Side-chain replacements in a minibinder against a GrpB family protein

The target was a GrpB family protein from the Parcubacteria group.

Target sequence: MKELDKNIKRKYSFSEYDPNWKAQFSSIENFLTNIFGNKATKIEHVGSTSIEGMKAKPLIDVLVAVEKVEAFDKEKQAIVEAGYEWGENYIAPNTLLFFKLGPDGEKLENIHVCEIESAKARQFIIMRDYLRTHPEKARDYSDLKQRNVELYPNDYPAYREAKTAFLNQLELEAYEWFKTIRLDIRI

Starting binder sequence: MATLREQAAVLERRSSRLLRKFREFAEYFDPNDEEDRADYEGWQQTINDFAANGPARYVSYAFWEDIDDLEDLIEERIRRKRRARR

Backbone model:
């Protein structure tokens, strides 16, 4: 842990994979199951913390997949009363975002309510499933995150460019892989 | 399936939000802080690139990651600056 102590302000704080992230997801899943009931087709752990062995910000991303996004006023109220903030969703209409902050203002949990057929829901699931089944690719992404912090601590455009190029290529590979395996995600 | 126009509308709304957050950070900008100087230039360049080119582009997984990451970085800096003033 000494490599990043040298005047690095921890703005790109990636952790080694933490097995407790599974337990955190399970707790959130139970909470959301009680709130959405059968309106949620799936509740999924997504993003980097859902991939064993991957370095990630300790930020749990949860997808609540529904057939159709409604107002969800009671559900919104319950989520906010549990300490989440309702955020404007920057992804296509009919998507909701909630997030929970830690004591230092860092995001700890994101809840994404999306229609199951939406591009965002599919991107989350396909990228997660590809990385889960391709440990070399997950390792490559973890190594990229670490290298970018070391190479570009004060050069955000360079940090972003390197990450974007890698992820764009990874997404192409993941979609081609998905086509070849004929997954039915409506089980 | 979202059309390119629908994706561009979402991007435009998010770019405006990023610009508002960046302007809020600029009120806390300290020219003696090396981190502030580097990030002011780098973040402004990135936001301008999103605004200039975003509506014409297909919205990828990486793009959603980029917007989320930048917004988080700016918000975390603002929160840190607020605590230091108080």
């Amino acid at each position: 842990m000494k490599e990043l102590d040298k005047n690095i302000k921890r703005k790109y704080s990636f952790s080694e994979y933490d097995p407790n992230w599974k337990a955190q997801f399970s707790s959130i899943e139970n909470f959301l199951t009680n709130i959405f009931g059968n309106k949620a087709t799936k509740i999924e752990h997504v993003g980097s913390t859902s991939i064993e062995g991957m370095k990630a910000k300790p930020l749990i991303d949860v997808l609540v997949a529904v057939e159709k996004v409604e107002a969800f006023d009671k559900e919104k109220q319950a989520i906010v009363e549990a300490g989440y903030e309702w955020g404007e969703n920057y992804i296509a209409p009919n998507t909701l975002l909630f997030f929970k902050l830690g004591p230092d203002g860092e995001k700890l949990e994101n809840i994404h309510v999306c229609e199951i057929e939406s591009a965002k829901a599919r991107q989350f699931i396909i990228m997660r499933d590809y990385l889960r089944t391709h440990p070399e690719k997950a390792r490559d992404y973890s190594d990229l995150k670490q290298r970018n912090v070391e190479l570009y601590p004060n050069d955000y455009p360079a940090y972003r460019e390197a990450k974007t190029a890698f992820l764009n290529q990874l997404e192409l590979e993941a979609y081609e892989w998905f086509k070849t395996i004929r997954l039915d995600i409506r089980i | 399936m979202a059309t390119l126009r629908e994706q561009a509308a979402v991007l435009e709304r998010r770019s405006s939000r990023l610009l508002r957050k960046f302007r809020e950070f600029a009120e806390y900008f300290d020219p003696n802080d090396e981190e502030d100087r580097a990030d002011y230039e780098g973040w402004q360049q990135t936001i301008n690139d999103f605004a200039a080119n975003g509506p014409a582009r297909y919205v990828s997984y990486a793009f959603w990651e980029d917007i989320d990451d930048l917004e988080d970085l700016i918000e975390e800096r603002i929160r840190r600056k607020r605590r230091a003033r108080r």

All structures and binding outcomes described here were predicted by computation rather than measured.

The first design made the replacement D69E in binder helix 3, where Asp69 formed a salt bridge with target Lys163. Predicted affinity was higher than for the starting binder, and this design became the running best. Glu69 kept the salt bridge and added a hydrogen bond to target Tyr156. Its extra methylene probably placed the carboxylate better, although contacts elsewhere also changed.

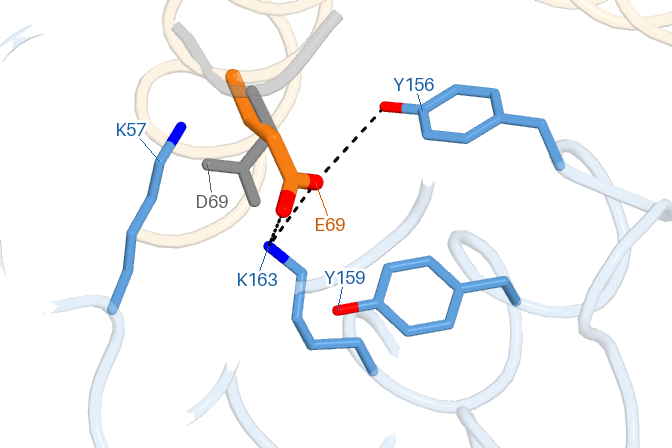
D69E near target Lys57, Tyr156, Tyr159 and Lys163, with the old side chain in gray, the new one in orange and target residues in blue. The close-ups each come from a single predicted structure, whose polar contacts are dashed; the discussion ignores those that don't recur across predictions.

In helix 1, Q7Y replaced a glutamine that had no persistent contact with the target. The design had lower predicted affinity and was set aside. Tyr7 lay against target Pro93, but binder Arg14 and Arg17 lost their contacts with target Tyr90 and Asn89. Accommodating the ring may have disturbed the fit of helix 1 along this loop.

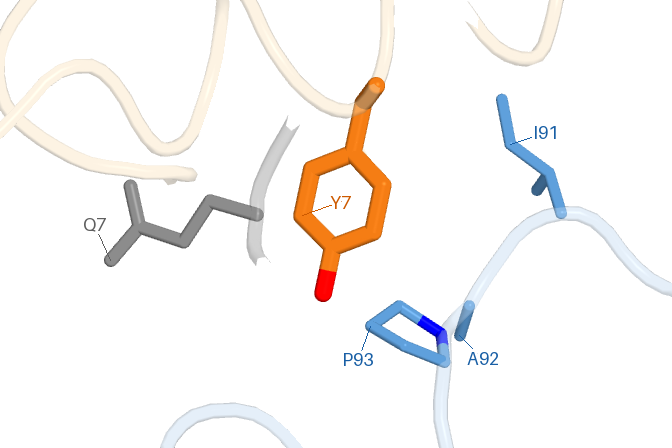
Q7Y near target Ile91, Ala92 and Pro93, with the old binder superimposed on the new pose.

D72E lengthened a helix 3 aspartate that rested against target Lys107 and formed a salt bridge with it. Predicted affinity was lower, so Asp72 stayed. Glu72 made the same contacts, while binder Val59 lost a backbone hydrogen bond to target Gln123 and binder Arg79 no longer packed against target Gly105. Since aspartate already reached the lysine, extra length probably added only flexibility or strain.

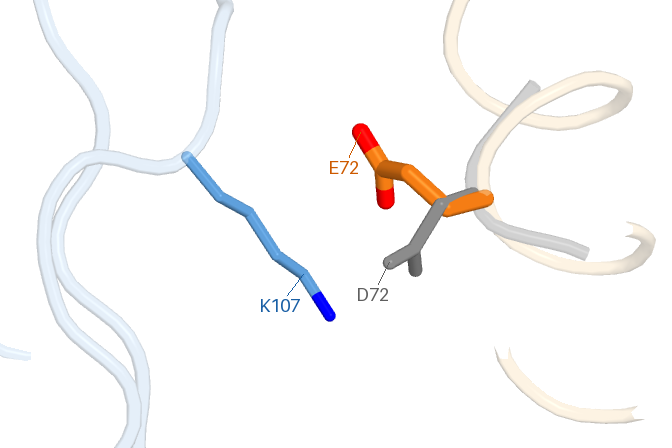
D72E beside target Lys107.

E35K reversed the charge of a helix 2 residue that had no stable target contact in the running best. Predicted affinity came out far lower, and the replacement was dropped. Lys35 sat close to target Lys11, and the binder shifted on the target. Repulsion between the positive charges was the likely cause.

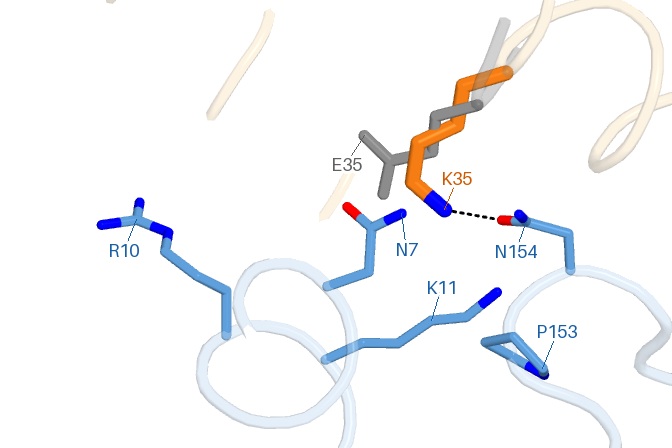
E35K with target Asn7, Arg10, Lys11, Pro153 and Asn154.

Binder Arg79, in helix 3, touched target Leu101 and Gly105 and donated a hydrogen bond to the Gly105 backbone. The replacement R79K gave far lower predicted affinity and was not kept. Lys79 instead contacted target Asp104 and bonded to its backbone, and the binding pose moved. Charge alone was evidently insufficient, which suggested that this loop suited the reach and flat guanidinium group of arginine.

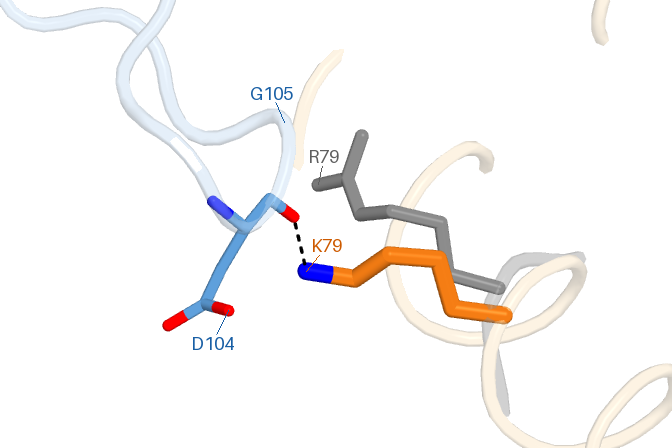
R79K near target Asp104 and Gly105, with the old binder superimposed on the new pose.

R17V put a short, branched side chain in place of a helix 1 arginine that lay against target Asn89. Predicted affinity was higher, and the running best now carried D69E and R17V. Val17 only grazed target Asn89 and Ile91, so new contacts did not explain the gain. Removing a flexible, charged residue with no salt bridge to the target may have made the approach to this loop less costly.

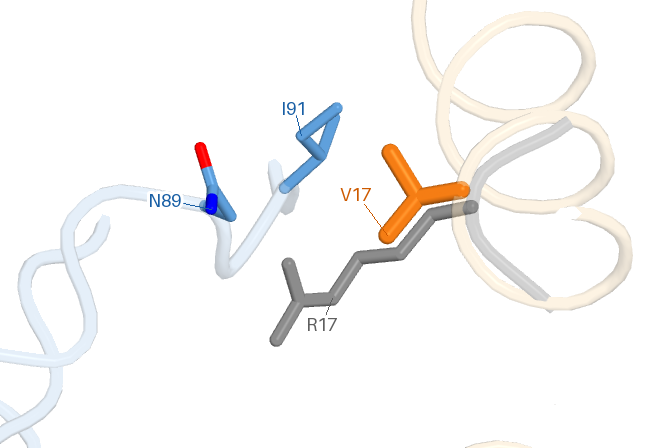
R17V beside target Asn89 and Ile91.

The next design tested E76F in helix 3, where Glu76 paired with target Lys57 and touched target Glu106. Predicted affinity was about the same, and the running best stood. Phe76 packed against target Gly105 and Glu106, which may have roughly compensated for the lost salt bridge.

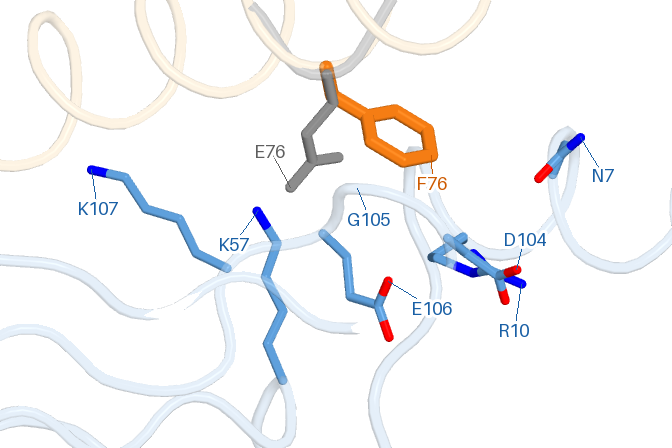
E76F among target residues including Lys57, Gly105, Glu106 and Lys107.

L70Y enlarged a helix 3 leucine that rested on target Tyr156. This design was far lower in predicted affinity, and Leu70 was retained. No reliable binding pose emerged, so the new contacts could not be assessed. One possibility was that the larger, more polar tyrosine did not fit the space that leucine filled.

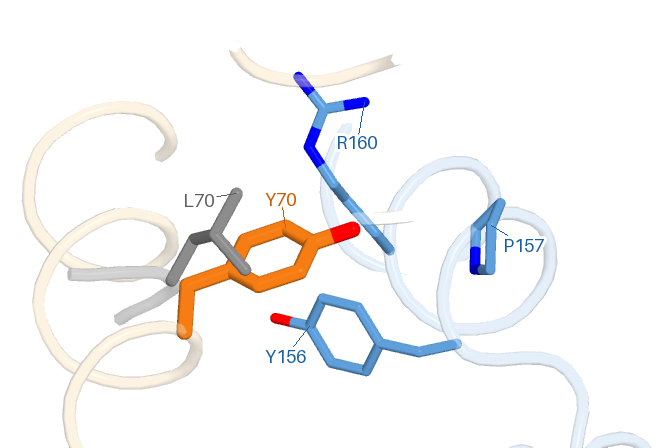
L70Y with target Tyr156, Pro157 and Arg160.

One design combined F29A, in a binder loop, with Y40L and T46V in helix 2. Phe29 and Tyr40 had no lasting target contacts, whereas Thr46 touched target Tyr156 and Arg160. The combination had higher predicted affinity, and all three replacements joined the running best. Val46 kept the threonine's contacts and added target Pro157, while Ala29 and Leu40 stayed out of the interface. Exchanging a hydroxyl for a methyl plausibly suited the tyrosine and proline rings. However, the other replacements could have acted through the binder's own fold, and none could be credited individually.

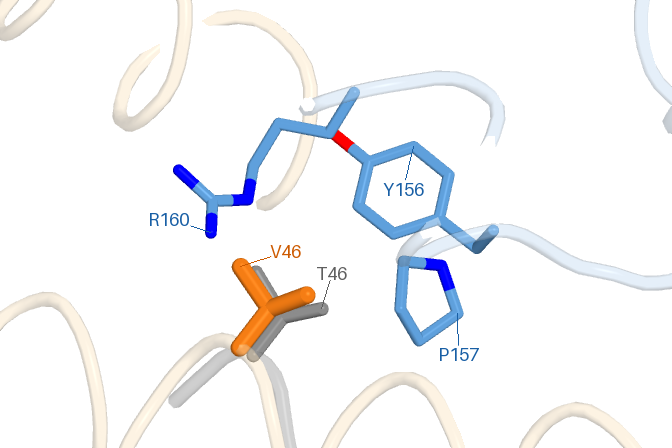
T46V beside target Tyr156, Pro157 and Arg160.

E35R and A38L in helix 2 were tested with D68T in helix 3. In the running best, Glu35 now formed a salt bridge with target Lys11, Ala38 touched target Asn154, and Asp68 packed against and hydrogen-bonded to target Tyr90. Predicted affinity was far lower, and the set was discarded. Arg35 reached target Asp5 and the backbone of target Ile8 but lay near the positive charge of target Arg10. Leu38 still touched Asn154, Thr68 lost Tyr90, and binder Asp39 lost its own salt bridge to Lys11. Charge repulsion would agree with the E35K result, although the other replacements may have contributed.

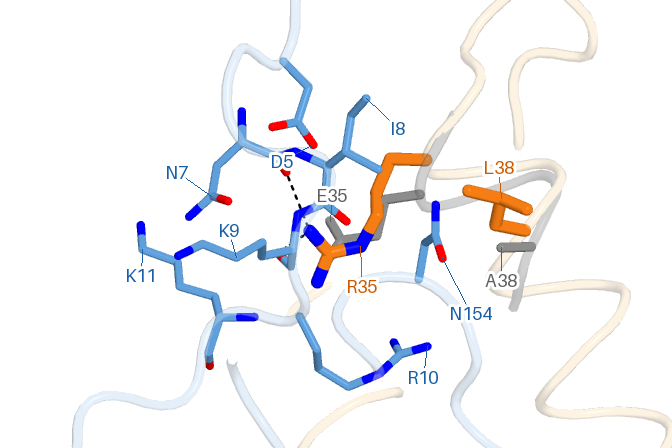
E35R and A38L with target residues including Asp5, Ile8, Arg10, Lys11 and Asn154.

E69R, R79A and R83Y all altered helix 3. Glu69 paired with target Lys163, Arg79 engaged target Leu101 and Gly105, and Arg83 touched target Asp104 and bonded to its backbone. Together they gave far lower predicted affinity, and none was adopted. The complex could not be modelled with confidence. Placing a positive charge opposite Lys163 and removing arginines from the loop contact were both plausible causes, but their effects could not be separated.

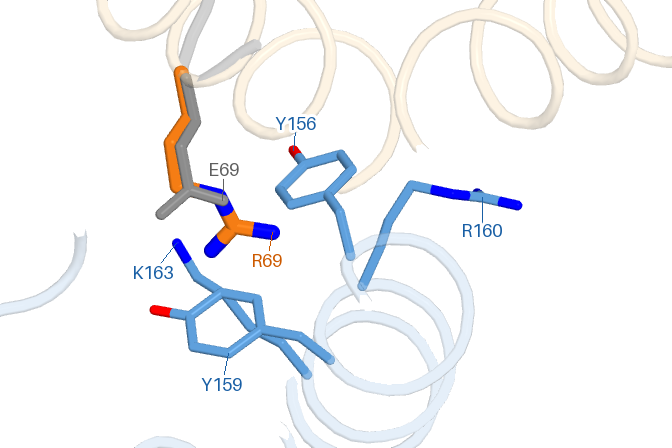
E69R near target Tyr156, Tyr159, Arg160 and Lys163, with the variant superimposed on the earlier design's pose.

In helix 1, R14W replaced an arginine that lay across target Tyr90 and Ile91 and hydrogen-bonded to the Ile91 backbone. Predicted affinity was far lower, leaving the running best unchanged. Trp14 retained only the packing against Ile91. The binder changed position, and its Arg13 took up backbone hydrogen bonds to the same loop while its Glu35 and Ala38 lost their target contacts. The rigid indole apparently could not reproduce arginine's combination of packing and hydrogen bonding.

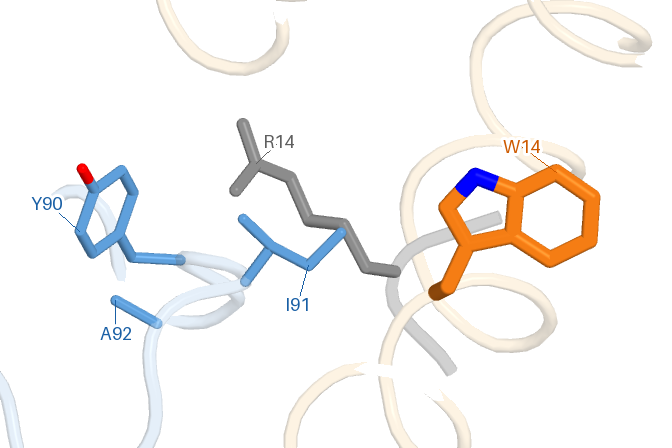
R14W beside target Tyr90, Ile91 and Ala92.

D66N neutralized a helix 3 aspartate that packed against target Arg160, formed a salt bridge with it and hydrogen-bonded to target Thr164. Lower predicted affinity followed, and Asp66 was kept. Asn66 preserved the packing and the hydrogen bond but not the salt bridge, and binder Phe50 also lost contact with Arg160. Because the two side chains are nearly the same shape, the comparison pointed to the negative charge as the useful feature.

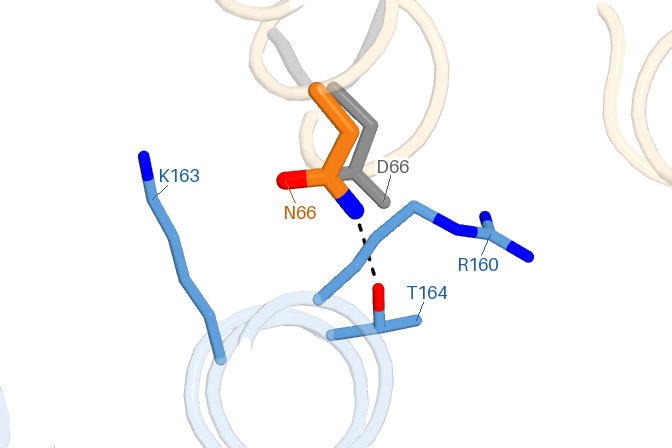
D66N with target Arg160, Lys163 and Thr164.

Another design joined V46I and R57A in helix 2 with R80H in helix 3. Val46 sat against target Tyr156, Pro157 and Arg160, Arg57 hydrogen-bonded to target Asn168, and Arg80 bonded to the backbone of target Asp104. Its predicted affinity was far lower, and it was not carried forward. Ile46 kept the same neighbors, Ala57 made no stable contact, His80 only brushed target Ile8, and the pose shifted. The lost hydrogen bonds, the added bulk of isoleucine or both could have been responsible.

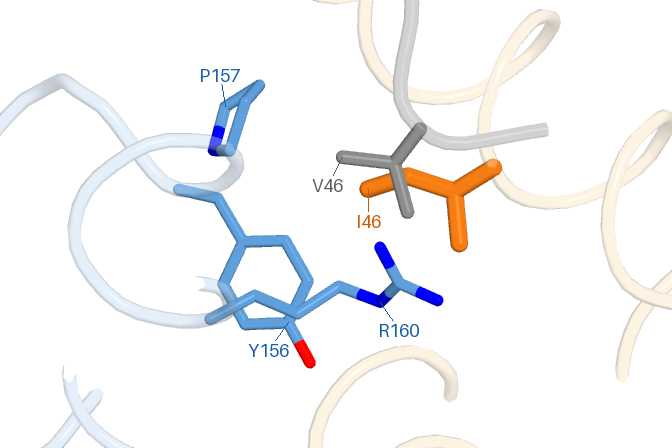
V46I beside target Tyr156, Pro157 and Arg160.

Q7Y was then made on the updated running best, in which Gln7 of helix 1 still had no regular target partner. Predicted affinity was again lower, and the glutamine remained. Tyr7 touched target Pro93 as before, and binder Val10 and Trp64 gained contacts with that loop. This time no contacts were lost, so the losses seen earlier could not be a general explanation, and the reason stayed unclear.

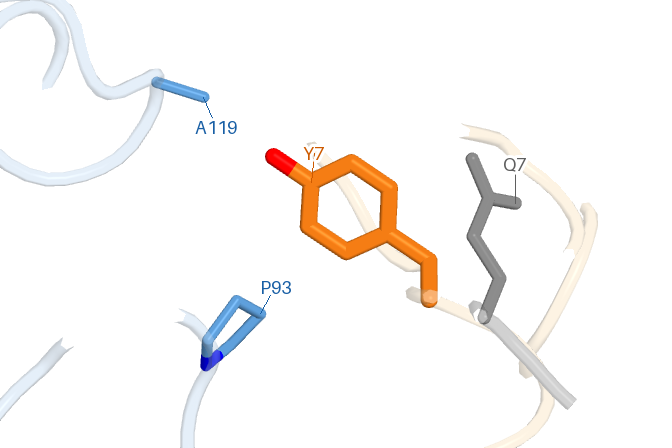
Q7Y with target Pro93 and Ala119.

R85A shortened an arginine near the end of helix 3 that did not consistently touch the target. Predicted affinity was essentially unchanged, and the running best was retained. Ala85 was also out of contact, as expected for a position outside the interface.

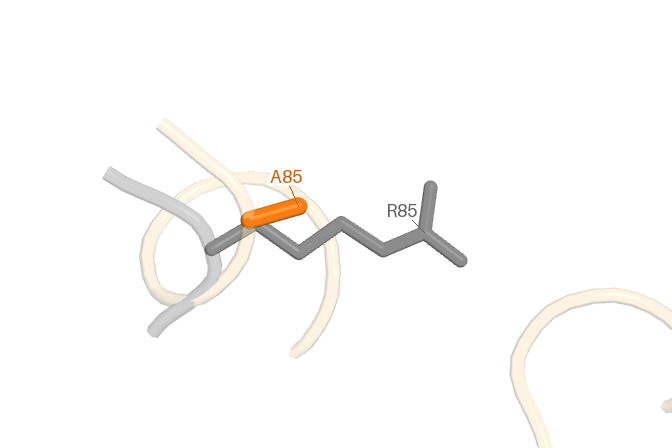
R85A, with no target residue close enough to be drawn.

R14A in helix 1 was combined with R77A and R79M in helix 3. Arg14 engaged target Tyr90 and Ile91, Arg77 lay near the like charge of target Lys11, and Arg79 engaged target Leu101 and Gly105. The result was far lower predicted affinity, and the arginines stayed. Ala14 touched only Ile91, Ala77 had no persistent contact, and Met79 scarcely reached Gly105. Any relief of repulsion at position 77 was probably outweighed by lost packing and backbone hydrogen bonds, in line with the single replacements at positions 14 and 79.

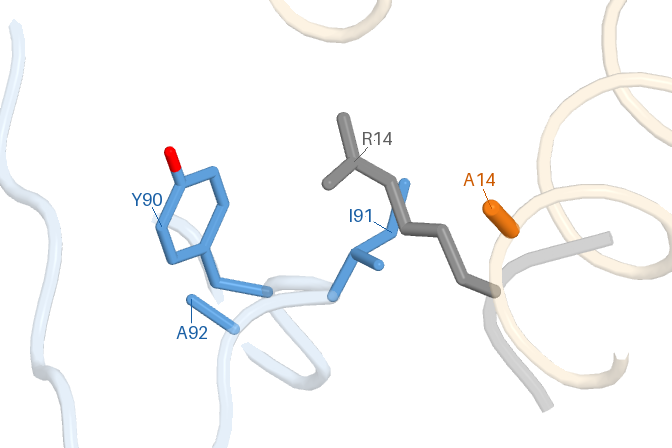
R14A beside target Tyr90, Ile91 and Ala92.

Q45E added a negative charge in helix 2, where Gln45 rested against target Pro157. There was no appreciable change in predicted affinity, and the replacement was not taken up. Glu45 made the same contact and formed no salt bridge, suggesting that an amide and an acid of similar size served equally well.

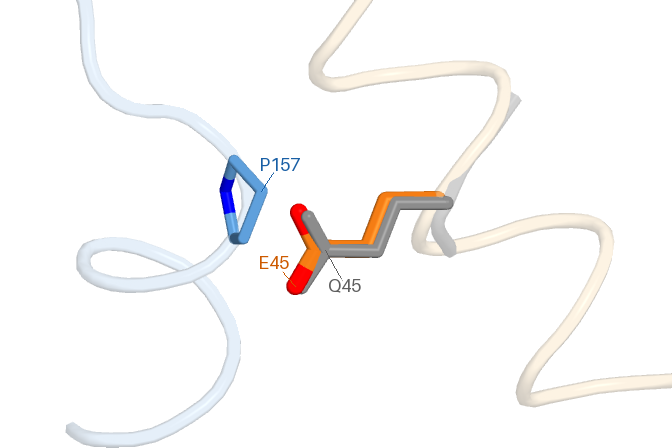
Q45E beside target Pro157.

The best design overall carried R17V, F29A, Y40L, T46V and D69E. Its predicted affinity was far higher than that of the starting binder, and its interface was modelled with confidence.

Final binder sequence: MATLREQAAVLERRSSVLLRKFREFAEYADPNDEEDRADLEGWQQVINDFAANGPARYVSYAFWEDIDELEDLIEERIRRKRRARR

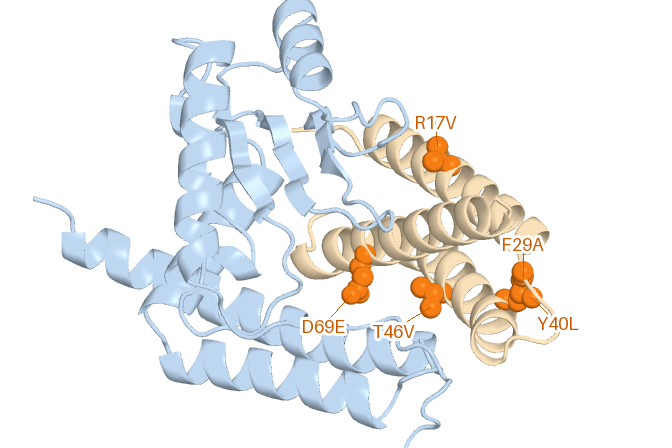
The whole final complex, with the target in pale blue, the binder in pale orange and the side chains that differ from the start as orange spheres.

Taken together, the predictions favored a binder that met the target's basic residues with acids of suitable length. Binder Glu69 was preferred to aspartate opposite target Lys163, binder Asp72 to glutamate opposite target Lys107, and binder Asp66 to asparagine opposite target Arg160. Binder Glu35 and Asp39 paired with target Lys11. At the target's loops, the predictions favored arginines that both packed and bonded to the backbone: binder Arg14 at target Tyr90 and Ile91, and binder Arg79 at target Leu101 and Gly105. Around target Tyr156 they favored modest aliphatic side chains, with leucine at binder position 70 and, on the evidence of combined replacements only, valine at 46. Binder Trp43, Asp49, Phe50, Tyr61 and Leu73 also lined the interface but were never varied.

The changes that the predictions disfavored were a positive charge at binder position 35, tyrosine at 7 or 70, loss of charge at 66, a longer acid at 72, and every tested substitute for Arg14 or Arg79. Binder positions 45, 76 and 85 tolerated the replacements tried without a predicted gain.